# Mutating a minibinder against an iron-sulphur cluster binding domain

A cysteine sits in a loop of the target, between an aspartate and a glycine, with prolines and a valine nearby. It belongs to a Chloroflexota protein containing the iron-sulphur cluster binding domain of a dihydroorotate dehydrogenase electron transfer subunit. Facing it is a 67-residue minibinder.

Target sequence: MRAATGKIIVIQMENGGSRAAKIACPPRMIPAPGKYILARSPAESDSVVGWLLFPGGIPSPRPSSRQTTPPADSTSNFTAGPIPSTWRPGDSLNLRGPLGHGFRLPKNVRRLALVALGDTASRLLPLIPPALESGADIALFCEAPLHPRTHAPLPSIVEIHSLSDLPEIKSWPDFLALDLPLDALPTLRQTLGLGPHERLPCPAQALVWTPMPCGALADCGVCALPARRGGYKLACKDGPVFDLNDLEW

Starting binder: GLSKEQIHFLELIEHFKGYHAGQLAKLRALHEAGEISDEQYERLRANLYAAYDEAIDYGRRQVRAWR

Backbone model:
Amino acid sequence: MRAATGKIIVIQMENGGSRAAKIACPPRMIPAPGKYILARSPAESDSVVGWLLFPGGIPSPRPSSRQTTPPADSTSNFTAGPIPSTWRPGDSLNLRGPLGHGFRLPKNVRRLALVALGDTASRLLPLIPPALESGADIALFCEAPLHPRTHAPLPSIVEIHSLSDLPEIKSWPDFLALDLPLDALPTLRQTLGLGPHERLPCPAQALVWTPMPCGALADCGVCALPARRGGYKLACKDGPVFDLNDLEW
Amino acid sequence: GLSKEQIHFLELIEHFKGYHAGQLAKLRALHEAGEISDEQYERLRANLYAAYDEAIDYGRRQVRAWR
């Protein structure tokens, strides 16, 4: 686990009212989609658990460069959220990570469905540029009231659909990437229009959102979720992104 | 009866109550030792209780959701 200093460049409101920050930091601190970092303001006590920050939004294009791997001391940035209301532009952050296991999409995906079952789709959006670069068609499914305000400007070729469309088009994607709260798992079959014993029509990975009051130390157990083969997995250590076939749902 | 998942989340709630009590005891000891001010103590204590309320509510929602 690495440690570094970050700096908040700008804070913006995302659709749905959460706040996100553009954070300057060494490139090695930028988590892959679905991984996270712990961030703590120096004004907070050392006993305060860090905030879990996930990359979100559409990454800004980087200027063309001859460097393929930036030097260790270089600076880049990424957008992350949600963030505490007390953070301001210009604040320094103590960063630790990256942590967890992120999305691992096959390179041959042709029809990618991004499914946001919570109050944001922001954590799925970083998957869009690499999927488009690989030639995939992309559809984003989220609550209809959030469509006009839920996402920053999306590339125009990304289709946006209501969650209610999922049962009618469940065979369209050849890969599903989901973001959902844990309490949405018991009703996921109904959401996807699957019968009690019907298998997923394609591979699927899910970022399962849980609170982590111990700061991802695997200490408090709050992030534990049921595993398909019995027992439990910890979202902070074993996830937060899981293959859906590994979970009880 | 309760499903295995519901039993898990009920046990998680009880485990977290013990975890929270431990965290509060540690914070209280730091304050009594003079290592944090009265103002720091009250702020951190409020944060622990806010996290407690959120985690308990979360656990109860899971019990209701997993049939």

The binder's first helix lies against that cysteine, Cys220, while its second runs past the target's Pro211, Leu182 and Asp183. All structures and binding effects here are computed, not measured. Each trial mutates the best design so far and is judged against it.

## Trial 1: phenylalanine 9 to tryptophan

Does tryptophan at position 9 strengthen binding?

Result: No, predicted binding weakens sharply. Phe9, in the first helix, rests against the target's Leu182 and Pro226. The variant has no reliable bound structure, perhaps because the double ring is too bulky here.

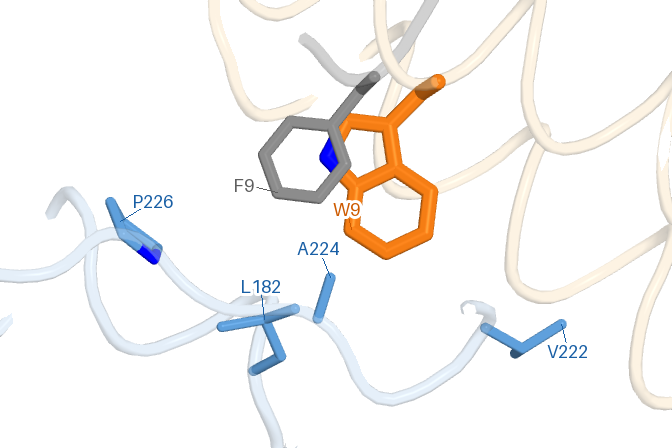
Phenylalanine 9 (gray) to tryptophan (orange), with target Leu182, Val222, Ala224 and Pro226 in blue. In every panel, a dashed line is a polar contact in that particular model; a bond that most other predictions lack is treated as absent in the text.

## Trial 2: tryptophan 66 to phenylalanine

What does phenylalanine at position 66 do to binding?

Result: It greatly impairs predicted binding. Trp66, just beyond the second helix, spans the target's Leu182, Leu185, Pro186, Pro226 and Glu248. A smaller ring probably cannot cover this mostly nonpolar patch, though the variant's placement is uncertain.

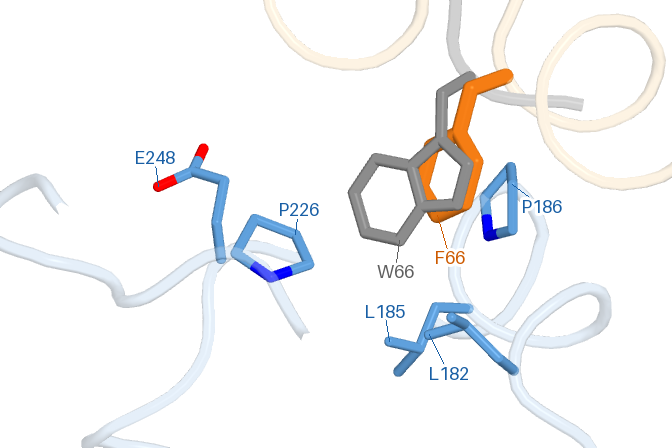
Tryptophan 66 to phenylalanine, with target Leu182, Leu185, Pro186, Pro226 and Glu248.

## Trial 3: tyrosine 58 to valine

Should valine at position 58 be carried forward?

Result: No, it seems to undermine modelled binding badly. Tyr58 reaches from the second helix to the target's Thr210, Pro211 and Val222. The variant does not dock convincingly; valine may be too short, and it suits helices poorly.

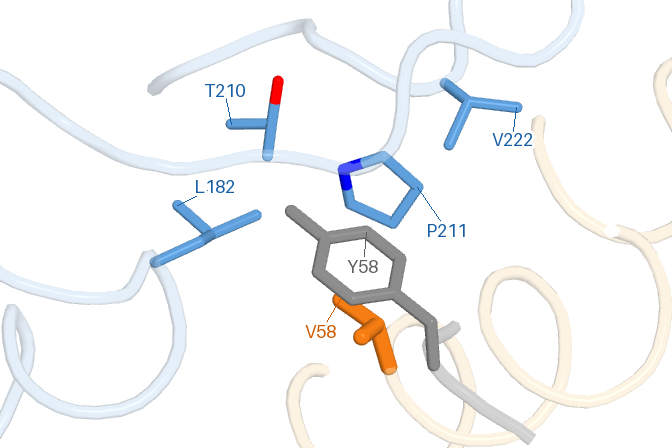
Tyrosine 58 to valine, with target Thr210, Pro211 and Val222.

## Trial 4: histidine 15 to methionine

Does methionine at position 15 tighten binding?

Result: No, computed binding is far weaker. His15, in the first helix, hydrogen-bonds to the backbone of target Cys220. Methionine is ill-equipped for that, but without a dependable structure the cause remains a guess.

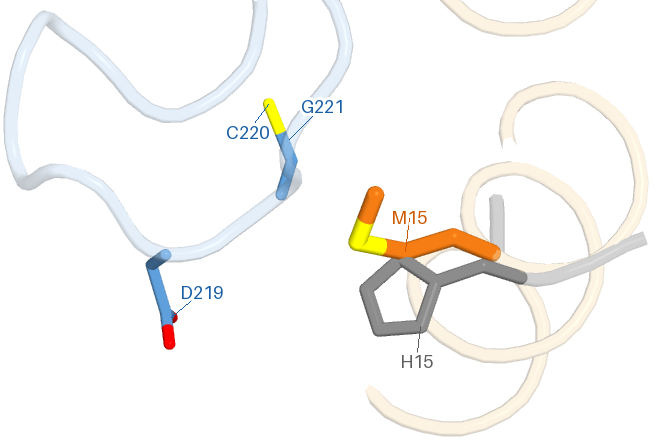
Histidine 15 to methionine, overlaid on the earlier design's pose, with target Asp219, Cys220 and Gly221.

## Trial 5: phenylalanine 9 to glycine, tyrosine 58 to arginine

How does this pair affect binding?

Result: It severely impairs predicted binding. The rings facing the target's Pro226 and Pro211 both disappear, and no clear binding mode emerges. Either mutation, or both, could be responsible.

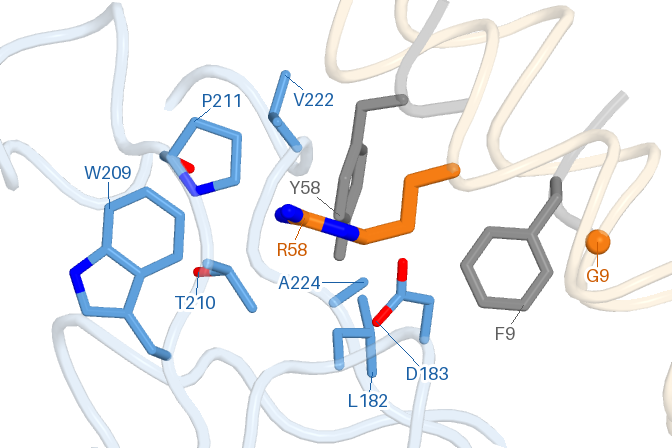
Phenylalanine 9 to glycine and tyrosine 58 to arginine, with target Leu182, Pro211 and Val222.

## Trial 6: glutamine 62 to histidine

Is histidine at position 62 worth keeping?

Result: No, expected binding falls steeply. Gln62, in the second helix, touches the target's Leu182 and Asp183 and hydrogen-bonds to the latter's backbone. The variant cannot be placed reliably; a rigid ring may miss the bond that a flexible amide reaches.

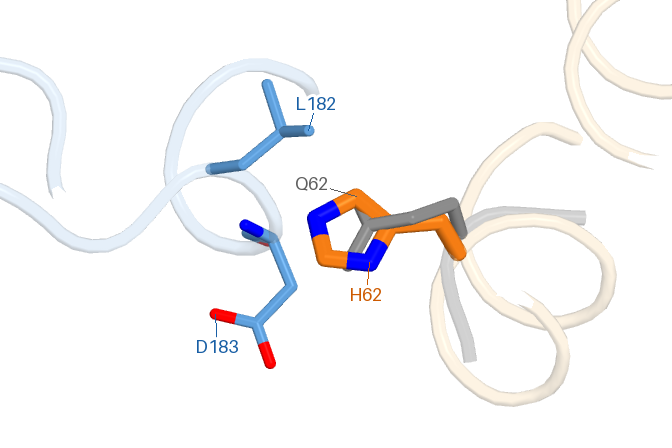
Glutamine 62 to histidine, with target Leu182 and Asp183.

## Trial 7: phenylalanine 16 to isoleucine

Does isoleucine at position 16 bring stronger binding?

Result: No, predicted binding weakens. Phe16, in the first helix, nestles among the target's Pro213, Cys220 and Val222. Isoleucine's contacts are uncertain, but being hydrophobic is apparently not enough to replace a flat ring.

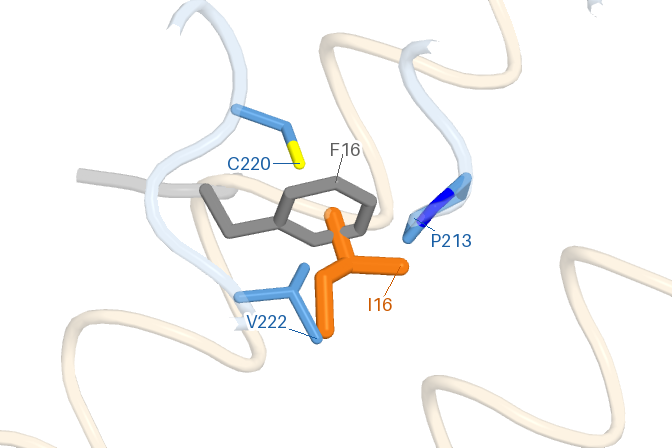
Phenylalanine 16 to isoleucine, with target Pro213, Cys220 and Val222.

## Trial 8: alanine 65 to isoleucine, tryptophan 66 to methionine

What do these neighbouring mutations do?

Result: They greatly reduce modelled binding. Ala65 ends the second helix against target Asp183, beside the patch Trp66 covers. No trustworthy complex emerges. Losing tryptophan is a plausible cause, given trial 2, but isoleucine could also crowd the aspartate.

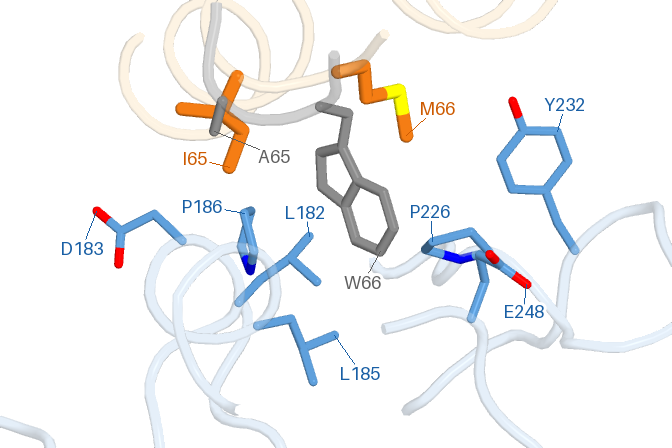
Alanine 65 to isoleucine and tryptophan 66 to methionine, with target Leu182, Asp183, Pro186 and Pro226.

## Trial 9: tyrosine 19 to arginine

Should arginine at position 19 join the design?

Result: No, it appears very damaging to predicted binding. Tyr19, in the first helix, lies over the target's Asp219 and Cys220. Arginine could in principle pair with the aspartate, yet the variant finds no convincing fit, suggesting that ring packing matters more.

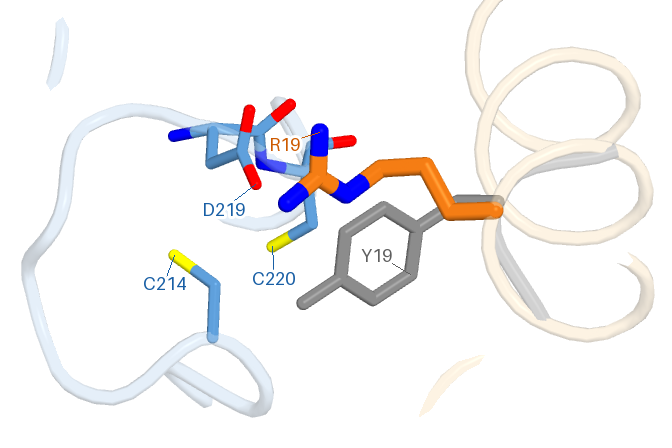
Tyrosine 19 to arginine, overlaid on the earlier design's pose, with target Cys214, Asp219 and Cys220.

## Trial 10: phenylalanine 16 to alanine

Does alanine at position 16 improve binding?

Result: No, computed binding drops sharply, further than with isoleucine. The bound geometry is unresolved, but a methyl group would probably leave a gap beside the target's Pro213, Cys220 and Val222.

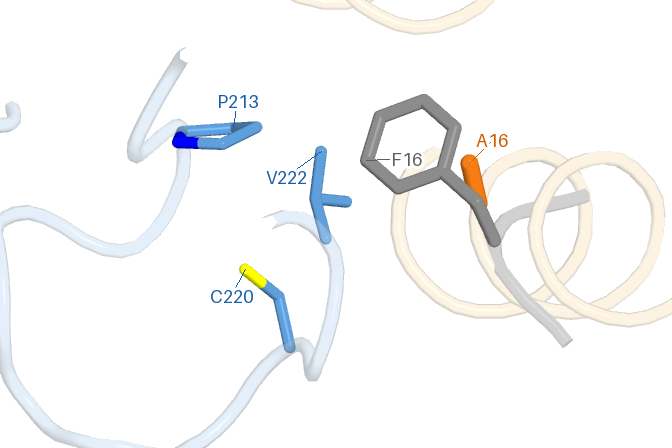
Phenylalanine 16 to alanine, with target Pro213, Cys220 and Val222.

## Trial 11: tyrosine 58 to histidine

What does histidine at position 58 do?

Result: It enhances predicted binding and is carried forward. His58 still meets the target's Thr210 and Pro211, and leans on Leu182 in place of Val222. A compact polar ring may simply fit better. Elsewhere, binder Glu54 reaches target Pro211, while binder His15 loses its hydrogen bond and Trp66 leaves target Leu182.

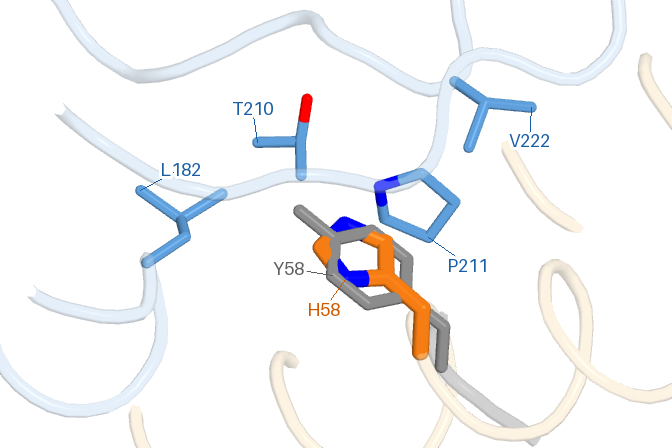
Tyrosine 58 to histidine, with target Leu182, Thr210, Pro211 and Val222.

## Trial 12: glutamate 5 to histidine

Should histidine at position 5 be carried forward?

Result: Yes, it seems to boost modelled binding greatly, and it stays. Glu5, early in the first helix, touches target Pro226 but puts a negative charge near target Glu248. Histidine keeps the proline contact and hydrogen-bonds to the target's Tyr232 and Glu248, probably turning repulsion into attraction. Binder Gln62 also gains a hydrogen bond to target Asp183, and Trp66 regains target Leu182.

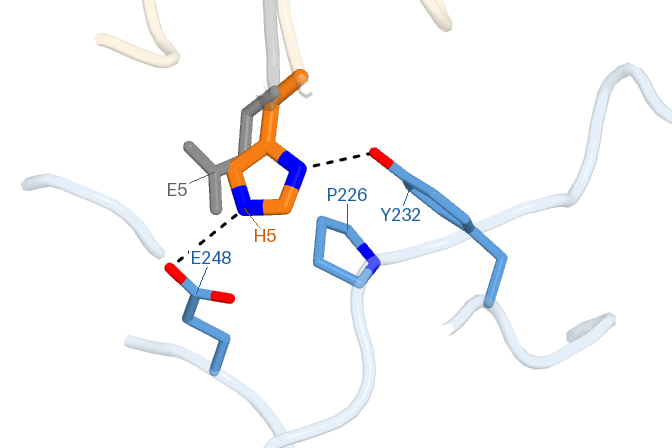
Glutamate 5 to histidine, with target Pro226, Tyr232 and Glu248.

## Trial 13: isoleucine 36 to valine, glutamine 62 to glutamate

Does this pair strengthen binding?

Result: No, predicted binding is much weaker. Ile36, in a binder loop, has no lasting target contact, whereas Gln62 hydrogen-bonds to target Asp183. Glutamate could repel that aspartate, but the complex is uncertain and neither mutation is tested alone.

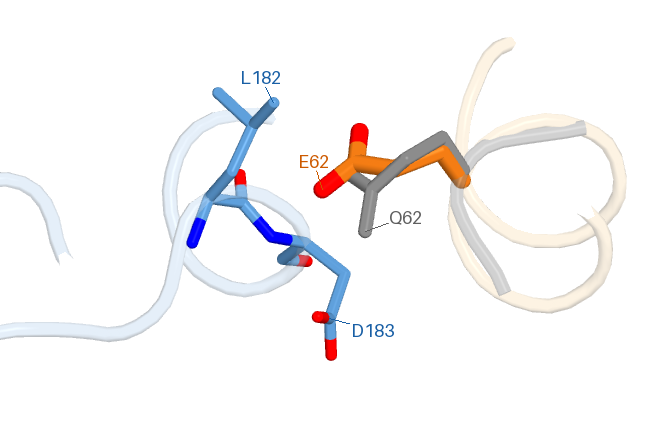
Glutamine 62 to glutamate, overlaid on the earlier design's pose, with target Leu182 and Asp183.

## Trial 14: phenylalanine 9 to isoleucine

How does isoleucine at position 9 affect binding?

Result: It heavily impairs computed binding. Phe9 now rests on target Leu182, and the variant has no well-defined placement. Together with trial 1, this suggests a spot selective for size and shape.

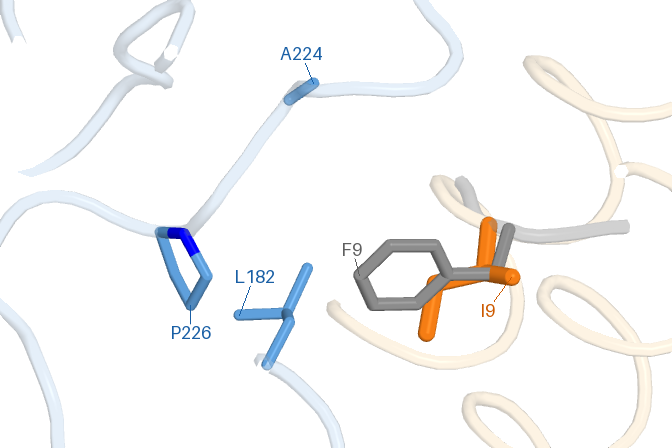
Phenylalanine 9 to isoleucine, with target Leu182, Ala224 and Pro226.

## Trial 15: histidine 58 to isoleucine

Is isoleucine at position 58 worth keeping?

Result: No, expected binding suffers badly. In the best design so far, His58 also hydrogen-bonds to the backbone of target Val222. Isoleucine touches the target's Pro211 and Val222 but gives up that bond, Leu182 and Thr210, which likely contributes to the drop. Binder Phe9 shifts from target Leu182 to Ala224, and binder Leu12 and Leu44 lose target Val222 and Val48, respectively.

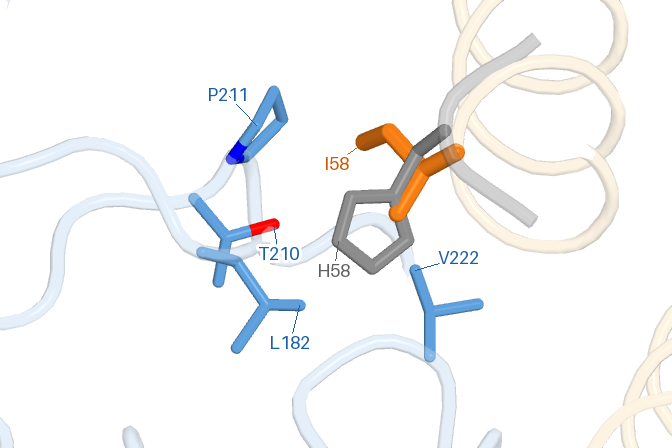
Histidine 58 to isoleucine, with target Leu182, Thr210, Pro211 and Val222.

## Trial 16: phenylalanine 16 to tyrosine

Does tyrosine at position 16 tighten binding?

Result: No, predicted binding roughly matches the best design so far, so Phe16 stays. Both rings meet the target's Pro213, Cys220 and Val222, and the hydroxyl seems to add little.

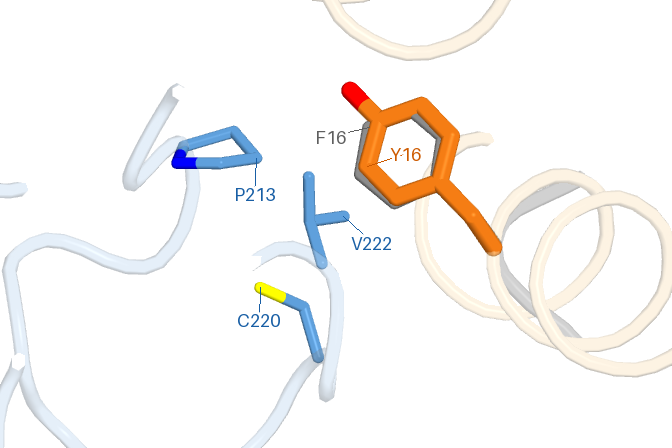
Phenylalanine 16 to tyrosine, with target Pro213, Cys220 and Val222.

## Trial 17: histidine 8 to isoleucine

What does isoleucine at position 8 do?

Result: It impairs modelled binding. Either side chain reaches target Tyr232 from the first helix. Binder Phe9 gains target Pro226, while Leu12 loses target Val222. These contacts do not clearly explain the decline.

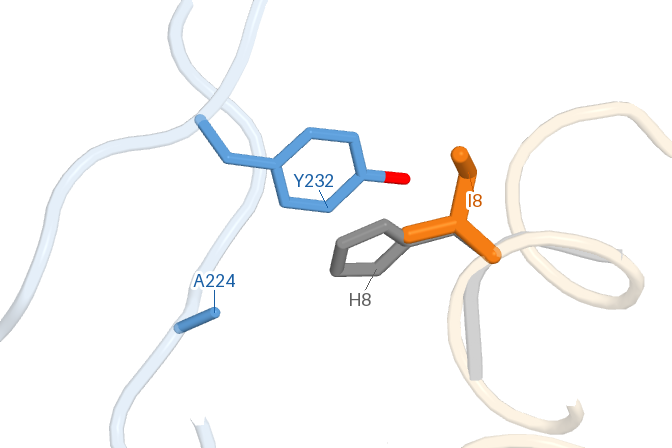
Histidine 8 to isoleucine, with target Ala224 and Tyr232.

## Trial 18: leucine 44 to aspartate, glycine 59 to leucine

Should these second-helix mutations join the design?

Result: Yes, together they seem to boost predicted binding, and both stay. Like leucine, Asp44 touches target Val48, but it also meets target Glu44 and hydrogen-bonds to the backbone and side chain of target Ser45. Gly59 has no consistent partner, whereas Leu59 reaches target Val222. The gain could come from polar bonds, nonpolar packing or both. Binder Leu12, meanwhile, loses contact with Val222.

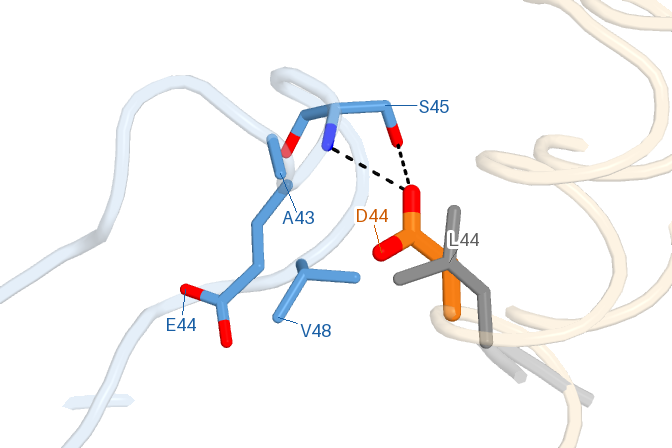
Leucine 44 to aspartate, with target Ala43, Glu44, Ser45 and Val48.

## The resulting design

The best design overall carries His5, Asp44, His58 and Leu59, and is predicted to bind far better than the start, with a confidently modelled interface.

Final binder: GLSKHQIHFLELIEHFKGYHAGQLAKLRALHEAGEISDEQYERDRANLYAAYDEAIDHLRRQVRAWR

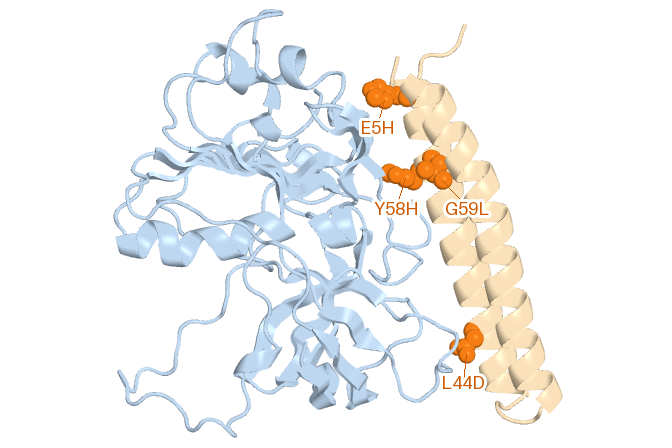
The final complex, with the target pale blue, the binder pale orange and side chains that differ from the start as orange spheres.

## What this target wants

The predictions favor well-fitted rings along the binder: Phe9 against target Leu182, phenylalanine or tyrosine at 16 and Tyr19 against the target's Cys220 loop, and Trp66 across its leucine and proline patch. His8 is preferred to isoleucine, and His15 to methionine.

They also favor hydrogen-bonding side chains: His5 facing target Tyr232 and Glu248, His58 at the backbone of target Val222, and Gln62 beside target Asp183. Binder Asp44 and Leu59 are supported only as a pair.

They argue against negative charge near target Glu248 and probably Asp183, against enlarging Phe9 or shrinking Trp66, and against trading the interface rings for aliphatic side chains or arginine.